Researcher: The target is a glutaredoxin from Sanguibacter gelidistatuariae, perhaps one domain of the full protein. Glutaredoxins are small redox proteins that use glutathione to reduce disulfides.

Target sequence: MVGTSAQTNRGDHVTTPTAPALTVTVVTANACHHCHDAIDVLMKNALSYQIDVREVPSSCAEGRELIATHRPPMSPLVLINGEYFSSGRLPRKKLRDYLNAHATPVVVDSDLTPQAARHHG

The binder is a 66-residue minibinder.

Starting binder sequence: NLFIIDELRRRVKDANARNIVKNTRYFYERGRSGEREYRIAVRRLMRQLRRAGETYLVDLARRLLQ

Structure prediction before any mutation:
């Protein structure tokens, strides 16, 4: 018999509802080298977190409005759920920390994880 | 495989699965350099479709791994 645990189950909450997918908007520009990298990083993270990556050209009406509102000093402009996140080179550590704190994980089946740790890959 | 990806885009209703279809297309268009991520995305799509109750689309998604 377990004899020392005196804690009642006061902390047993109804499971927190799954947060909806985060919308990540990338406002792109012509000849934007960092834009491709940002999209690639975000699409890779979308394999692990429930995020919806949207590309918006700065030349369309929505893109022009976003640039006018946020006035990013560099491209791409990245918004998460409509709020400014970054501009220019996408900060990978900041992104990972943000997703860990705010995004719902994609259900990851451990049997689906590829074995990638060979000598050169 | 674009035909199948387009069919999935049109028919999948679950928001999370729809996001994975976008990932699948992105990595498909990368050809060989995206092949690993493409296969991961398809497997995760199948699992998410099962979770969301859209099991009728799992066989369609599986064809992307043929």

Where does it sit, and what are the results based on?

Modeller: Binder helices 2 and 3 cover a target surface with three parts: a helical patch around M43, K44 and L47, a strand from I51 to R54, and loops that include V106 to V108, with D109 and L112 just beyond. Structures and outcomes alike are computed, not measured: each effect comes from comparing the interface scores that a structure prediction model gives. Real binding is unknown.

Researcher: The starting design is the first reference. Sort R to P at position 32, early in binder helix 3, into one of three bins: stronger binder, weaker binder or no change.

Modeller: No change, by prediction. Neither R32 nor P32 has a steady contact with the target, which probably explains the tie. The reference stays as it was.

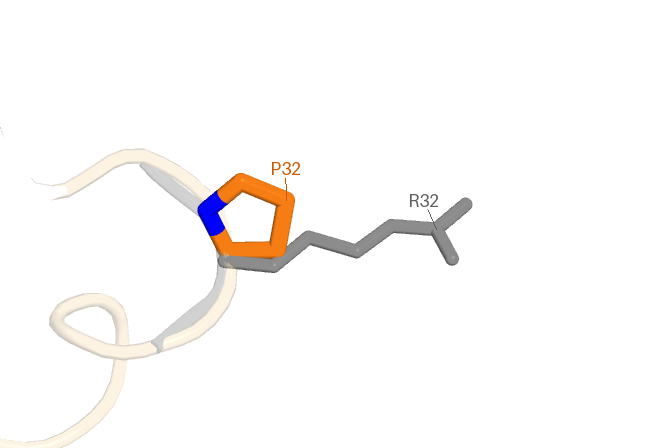
Close-up of R to P at position 32, old side chain gray and new one orange; no residue of the target, blue in these close-ups, is near enough to be drawn. These views use one predicted model apiece and draw its polar contacts as dashes; the text goes by what most predictions agree on, which may be fewer bonds.

Researcher: Next, E to M at position 37, in helix 3. Better binder, worse or equivalent?

Modeller: Worse, the model predicts. Binder E37 lies against target K44 and L47, and M37 touches the same two. The likely loss is charge: acidic E suits basic K44, while M is neutral. E37 stays in the reference.

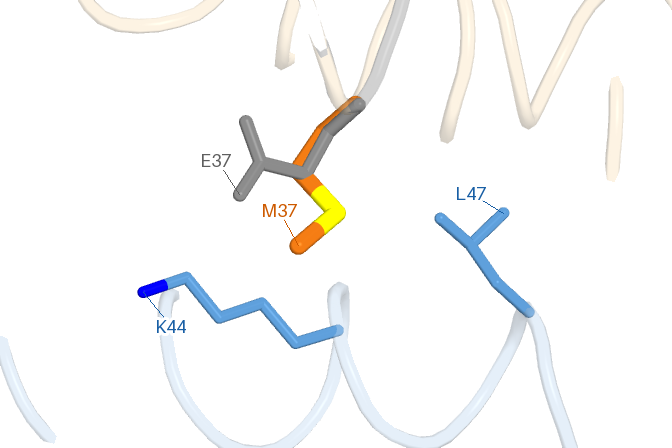
Close-up of E to M at position 37, with target residues K44 and L47.

Researcher: Does the candidate with E to I at position 37 and R to K at position 51 bind more tightly or more loosely than the reference?

Modeller: Far more loosely, as predicted. In the reference, E37 meets target K44 and L47, and R51 rests on target V107. With both mutations the model finds no placement it trusts, so the new contacts can't be read. I37 also lacks the acidic charge, but the pair doesn't show which mutation does the harm. The reference is unchanged.

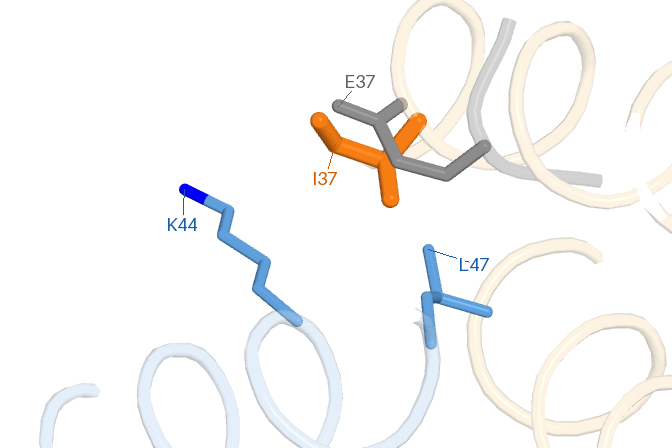
Close-up of E to I at position 37, with target residues K44 and L47.

Researcher: Would you expect K to Q at position 22 with Y to L at position 26, both in helix 2, to destabilise the complex?

Modeller: Yes, strongly, by prediction. K22 forms a salt bridge with target D52 and an H-bond to the backbone of V53; Q22 only grazes D52. Y26 packs on I39, D40 and M43 and H-bonds to D40; L26 touches M43 and V53 instead. The binder also shifts. Neutral Q can't form the salt bridge and L can't H-bond through its side chain, so both may contribute. Neither is kept.

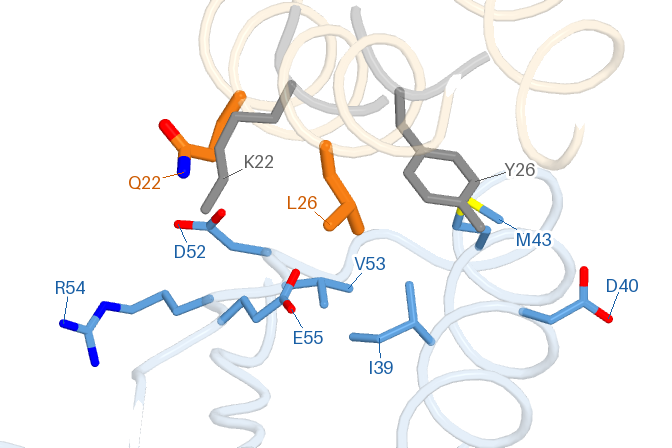
Close-up of Y to L at position 26 and K to Q at position 22, with target residues including D40, M43, D52 and V53.

Researcher: Are N to Y at position 23 and Y to F at position 26 favourable together?

Modeller: No, the prediction is highly unfavourable. Binder N23 packs on target M43 and H-bonds to its backbone, beside Y26 with its H-bond to D40. The candidate gets no dependable pose. F26 has no hydroxyl to H-bond with D40, which may be part of the trouble, though N23 changes too. The reference holds.

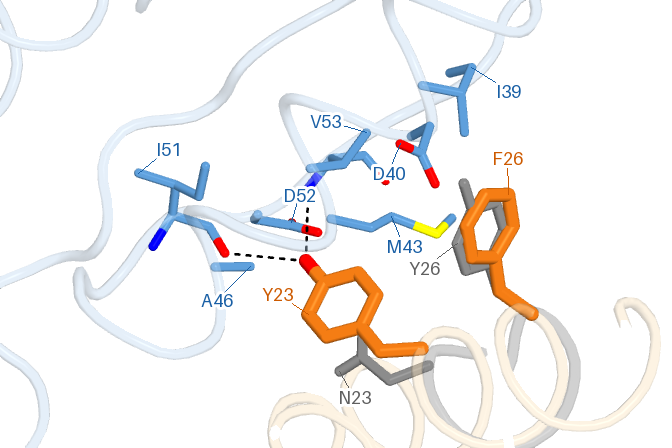
Close-up of Y to F at position 26 and N to Y at position 23, with target residues including I39, D40, M43 and D52.

Researcher: Do N to K at position 19 and R to M at position 30 improve recognition of the target?

Modeller: No, predicted recognition worsens greatly. N19 packs on target D52, and R30 H-bonds to target H36. The model can't place this candidate with confidence. M30 can't replace that H-bond, but a basic K near acidic D52 looks reasonable on charge, so the contacts don't fully explain the drop. Both mutations are left out.

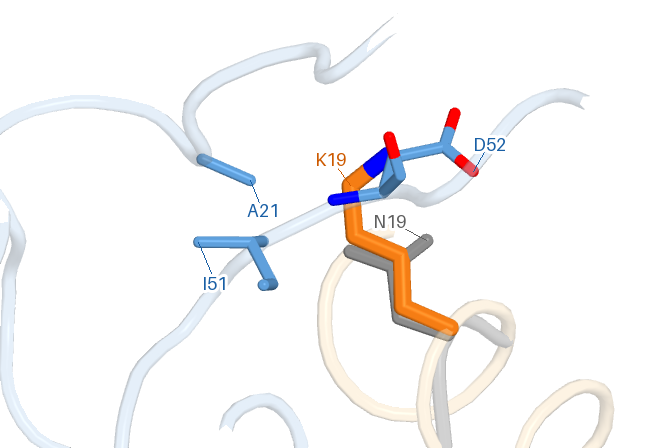
Close-up of N to K at position 19, laid onto the earlier pose, with target residues A21, I51 and D52.

Researcher: A to Y at position 41, in helix 3: stronger, weaker or no change?

Modeller: Much weaker, according to the model. A41 is small and only just reaches target L47. With Y41 no credible pose emerges, perhaps because the larger side chain lacks room. A41 remains.

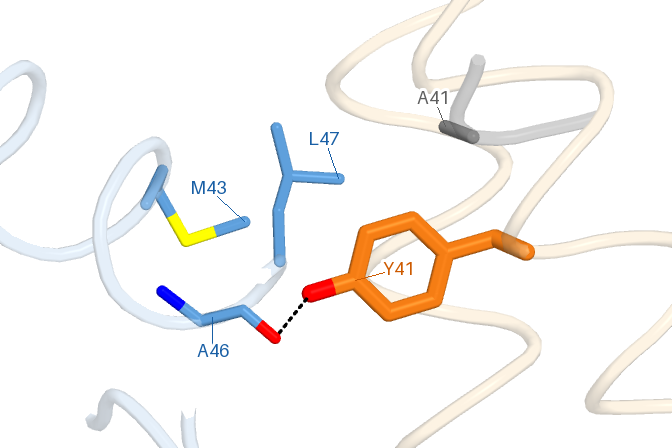
Close-up of A to Y at position 41, with target residues M43, A46 and L47.

Researcher: How does F to M at position 27 with R to E at position 44 rate: better, worse or equivalent?

Modeller: Far worse, in prediction. F27 packs on target M43, K44 and L47. R44 packs on L47 and H-bonds to its backbone. The candidate's placement is too uncertain to read. Losing the aromatic ring of F27 may matter, but the mutations can't be separated. The reference doesn't move.

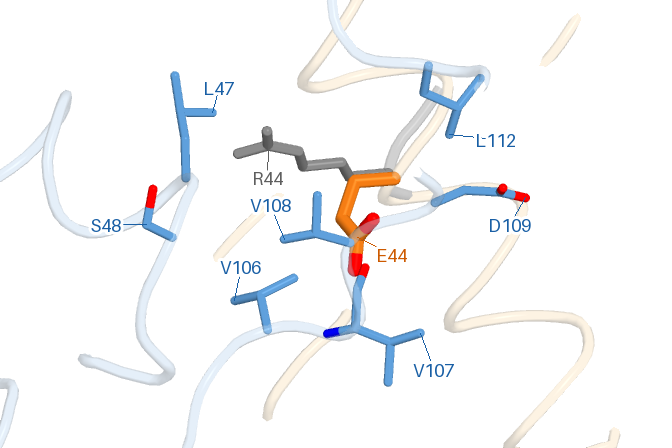
Close-up of R to E at position 44, laid onto the earlier pose, with target residues including L47, V106, V107 and D109.

Researcher: Now R to Y at position 30 alone. Tighter or looser than the reference?

Modeller: Looser, the model predicts. R30's H-bond to target H36 disappears, and Y30 finds no steady partner on the target. That lost polar contact is the likely reason. R30 stays.

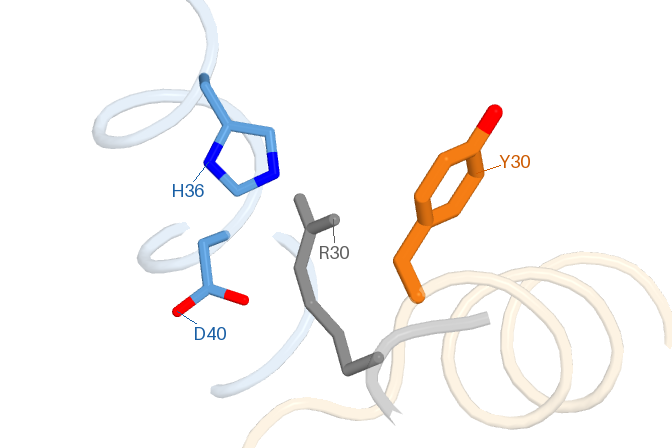
Close-up of R to Y at position 30, with target residues H36 and D40.

Researcher: Would R to N at position 44, again alone, destabilise the complex?

Modeller: No, the complex is predicted to be far more stable. N44 keeps the H-bond to the backbone of target L47 and packs on V106 rather than L47. Elsewhere, binder R47 loses its salt bridge with target D109. A shorter, neutral side chain evidently suffices for the H-bond, but these contacts don't explain so large a gain. N44 enters the new reference.

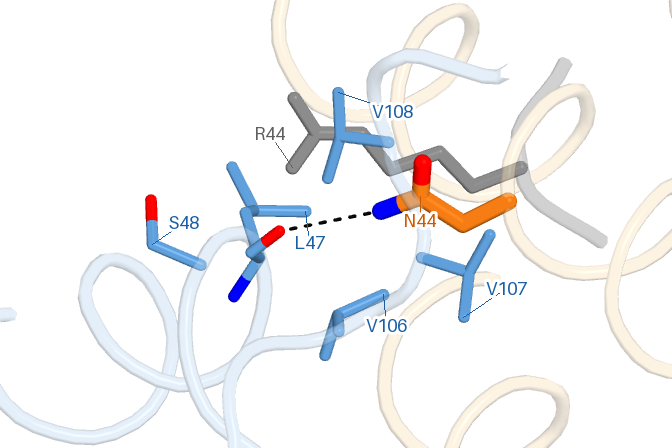
Close-up of R to N at position 44, with target residues L47, S48, V106, V107 and V108.

Researcher: From that reference, are F to D at position 27 and N to W at position 44 favourable?

Modeller: No, very unfavourable by prediction. F27 still covers target M43, K44 and L47, and N44 still H-bonds to the backbone of L47. The new pair yields no trustworthy pose. D27 puts a charge where a nonpolar ring was, and W44 can't make N's amide H-bond; either could hurt. N44 and F27 are retained.

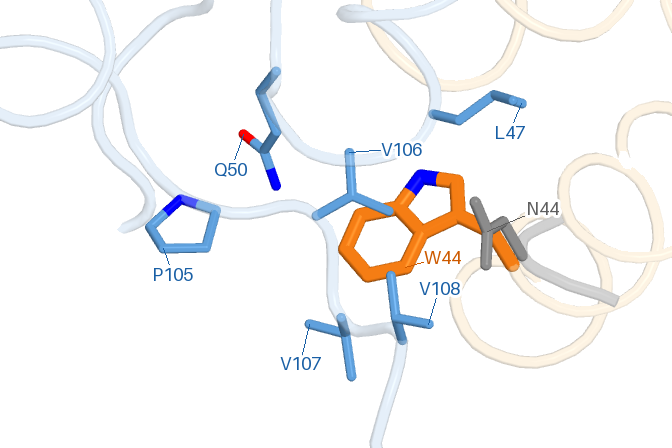
Close-up of N to W at position 44, laid onto the earlier pose, with target residues including L47, V106, V107 and V108.

Researcher: Do N to D at position 19 and F to L at position 27 help recognition?

Modeller: No, it is predicted to become much poorer. N19 packs on target D52, so D19 would bring two acids together, a plausible source of repulsion. L27 is nonpolar like F but has no ring. The model offers no firm pose, and the two effects remain tangled. The reference stands.

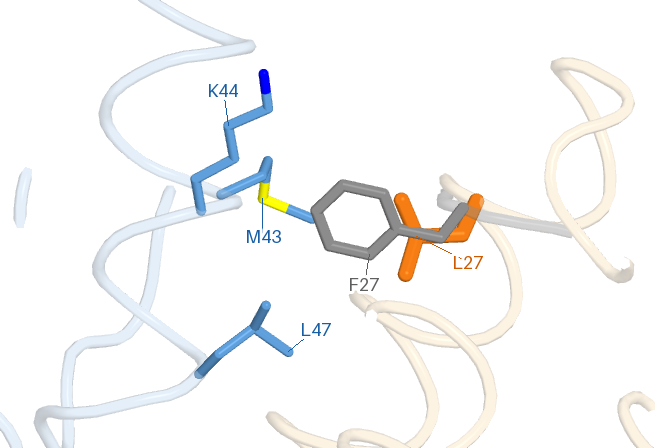
Close-up of F to L at position 27, laid onto the earlier pose, with target residues M43, K44 and L47.

Researcher: Sort R to F at position 47 with Q to K at position 48, both in helix 3: stronger, weaker or no change?

Modeller: Much weaker, as modelled. R47 packs on target V108, while F47 packs on V107 and D109. Q48 grazes Q50; K48 has no steady contact. The binder shifts, and N44's H-bond to L47 and R51's packing on V107 are lost. Binder R32 gains a salt bridge with target D40, but sits near the like-charged K44. F47 can't offer a positive charge to D109, which may contribute. Neither mutation is adopted.

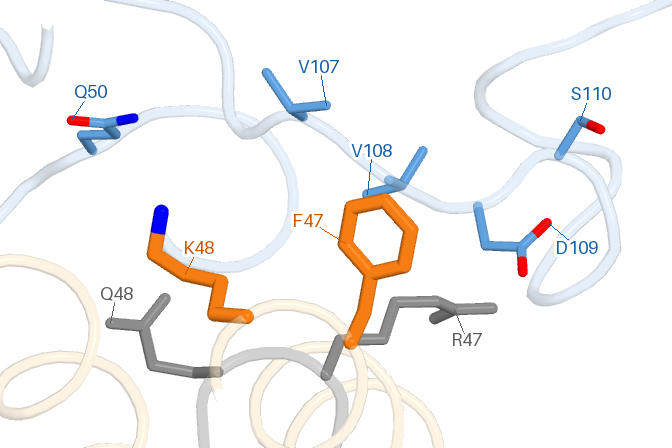
Close-up of R to F at position 47 and Q to K at position 48, with target residues Q50, V107, V108, D109 and S110.

Researcher: L to M at position 2, in helix 1, with Y to H at position 26: better, worse or equivalent?

Modeller: Better, the model predicts. Position 2 has no steady target contact before or after. H26 keeps what Y26 had: packing on target I39 and M43, and the H-bond to D40. H is a smaller polar aromatic that can do the same job, but the contacts don't show where the gain comes from. Both mutations join the reference.

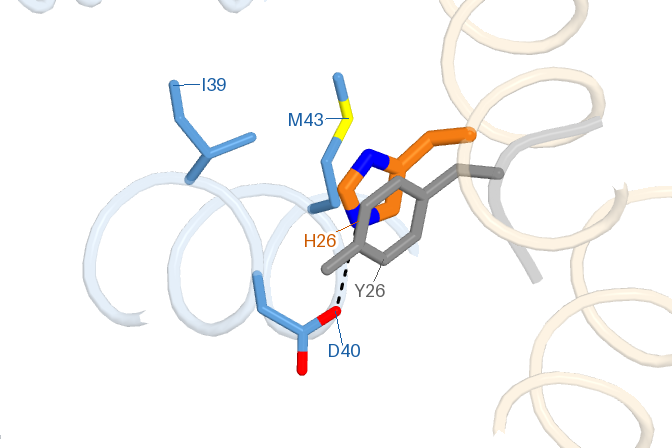
Close-up of Y to H at position 26, with target residues I39, D40 and M43.

Researcher: And R to K at position 30 with R to W at position 51? Tighter or looser?

Modeller: Tighter, by prediction. R30 barely meets target D40, whereas K30 forms a salt bridge with it, despite lying near like-charged K44. R51 packs only on V107; W51 covers V107, D111 and L112. Binder D14 also gains an H-bond to target T18, and Q48 one to Q50. W's broad nonpolar surface probably suits V107 and L112, but the credit can't be divided. Both carry forward.

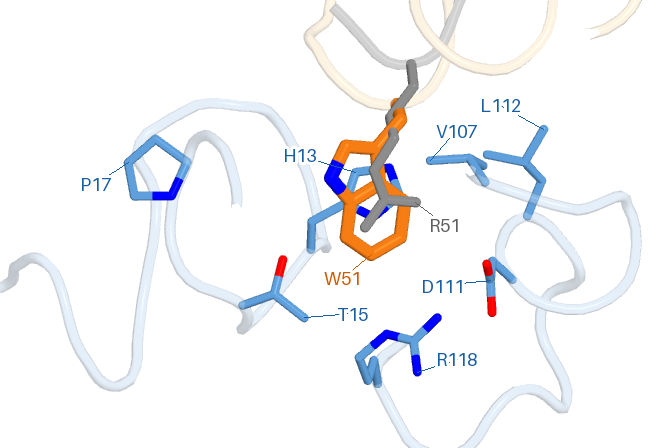
Close-up of R to W at position 51, with target residues including P17, V107, D111 and L112.

Researcher: Would K to H at position 22 and F to H at position 27 destabilise this new reference's complex?

Modeller: Yes, severely, the prediction says. K22 holds its salt bridge with target D52 and its H-bond to the V53 backbone, while F27 packs on M43, K44 and L47. The candidate has no reliable pose. H is less dependably charged than K and more polar than F, so either swap may cost binding. The reference keeps K22 and F27.

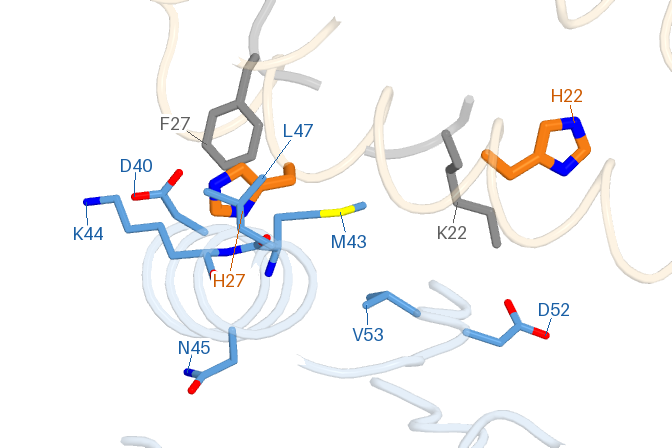
Close-up of F to H at position 27 and K to H at position 22, laid onto the earlier pose, with target residues including M43, K44, L47 and D52.

Researcher: Is N to T at position 16 with R to Q at position 47 favourable?

Modeller: No, strongly unfavourable in prediction. N16 packs on target T18 and Q50 and H-bonds to the A19 backbone; T16 has no steady contact. R47 has a salt bridge with D109 and packs from V107 to L112. Q47 keeps the H-bond to V107's backbone and touches V108, but being neutral it can't keep the salt bridge. Both losses may count. Nothing changes in the reference.

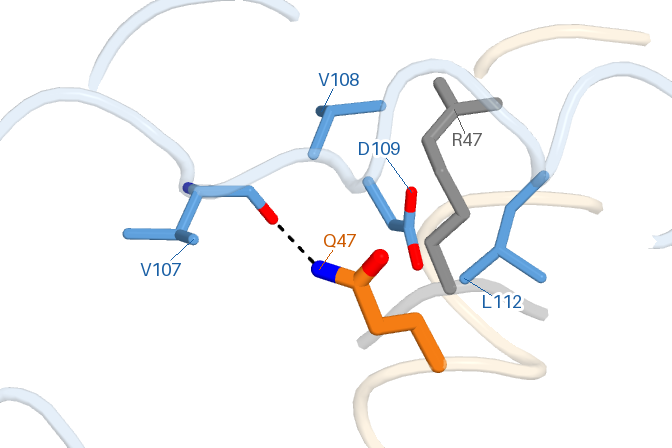
Close-up of R to Q at position 47, with target residues V107, V108, D109 and L112.

Researcher: Does K to H at position 30 improve recognition?

Modeller: No; predicted recognition is unaffected. K30's salt bridge with target D40 becomes an H-bond from H30, and the closeness to like-charged K44 goes. Those changes may offset each other. K30 is kept.

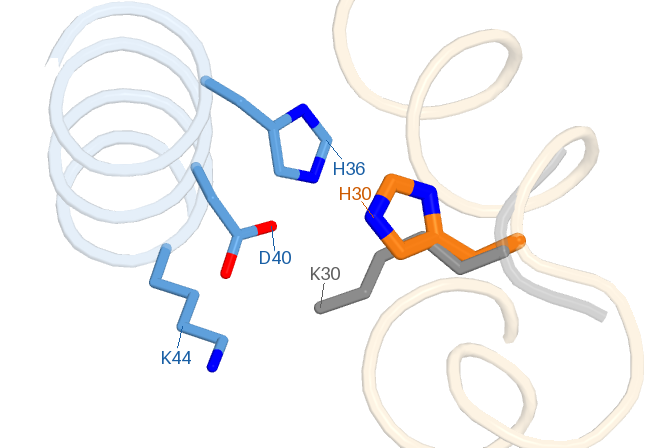
Close-up of K to H at position 30, with target residues H36, D40 and K44.

Researcher: Then K to Y at position 30 with R to F at position 47: stronger, weaker or no change?

Modeller: Much weaker, the model predicts. Y30 packs on target H36 instead of pairing with D40. F47 touches only V108, losing the salt bridge with D109 and the H-bond to V107's backbone. Binder D14, N16 and Q48 lose H-bonds too. Two positive charges facing acids are gone, a likely but shared cause. The reference is retained.

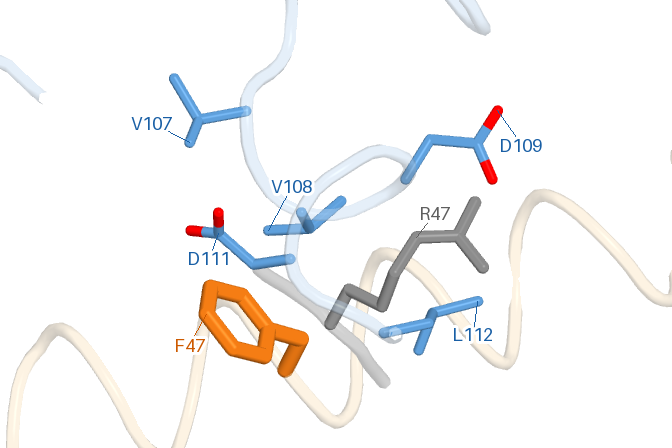
Close-up of R to F at position 47, with target residues V107, V108, D109, D111 and L112.

Researcher: Which design is best overall?

Modeller: The reference carrying M2, H26, K30, N44 and W51, predicted to bind far better than the start.

Best binder sequence: NMFIIDELRRRVKDANARNIVKNTRHFYEKGRSGEREYRIAVRNLMRQLRWAGETYLVDLARRLLQ

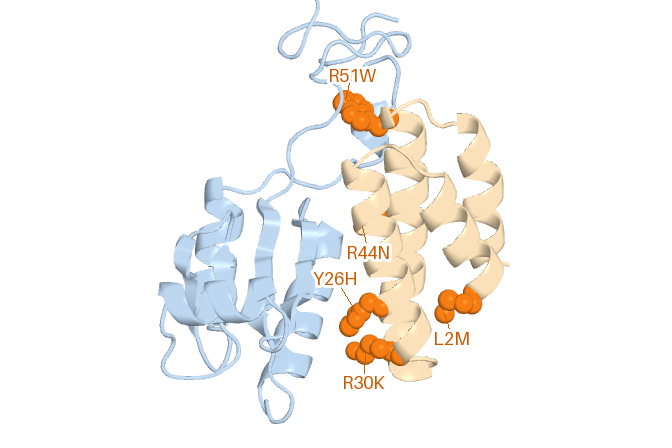
The whole final complex, target pale blue and binder pale orange, with the side chains that differ from the start as orange spheres.

Researcher: What does this target want from a binder?

Modeller: The predictions favor a nonpolar centre ringed by matched charges and H-bonds. On the binder, F27 covers target M43, K44 and L47; M, D, L and H there all accompany large losses, though always beside another mutation. K22 suits D52, and R47 suits D109 and the V107 backbone; replacing either goes badly, again only in pairs. Position 26 favors an aromatic that can H-bond to D40, Y or H. Position 30 accepts K or H near D40, while Y does worse. E37 is better acidic beside K44 than as M. At position 44, a compact N that H-bonds to L47's backbone is the clearest single gain. W51 looks promising over V107 and L112, though it arrives together with K30. Keep N16 for the A19 backbone, more tentatively, and keep position 41 small. Avoid neutral side chains where target acids need a positive partner, and avoid bulk where the fit is close.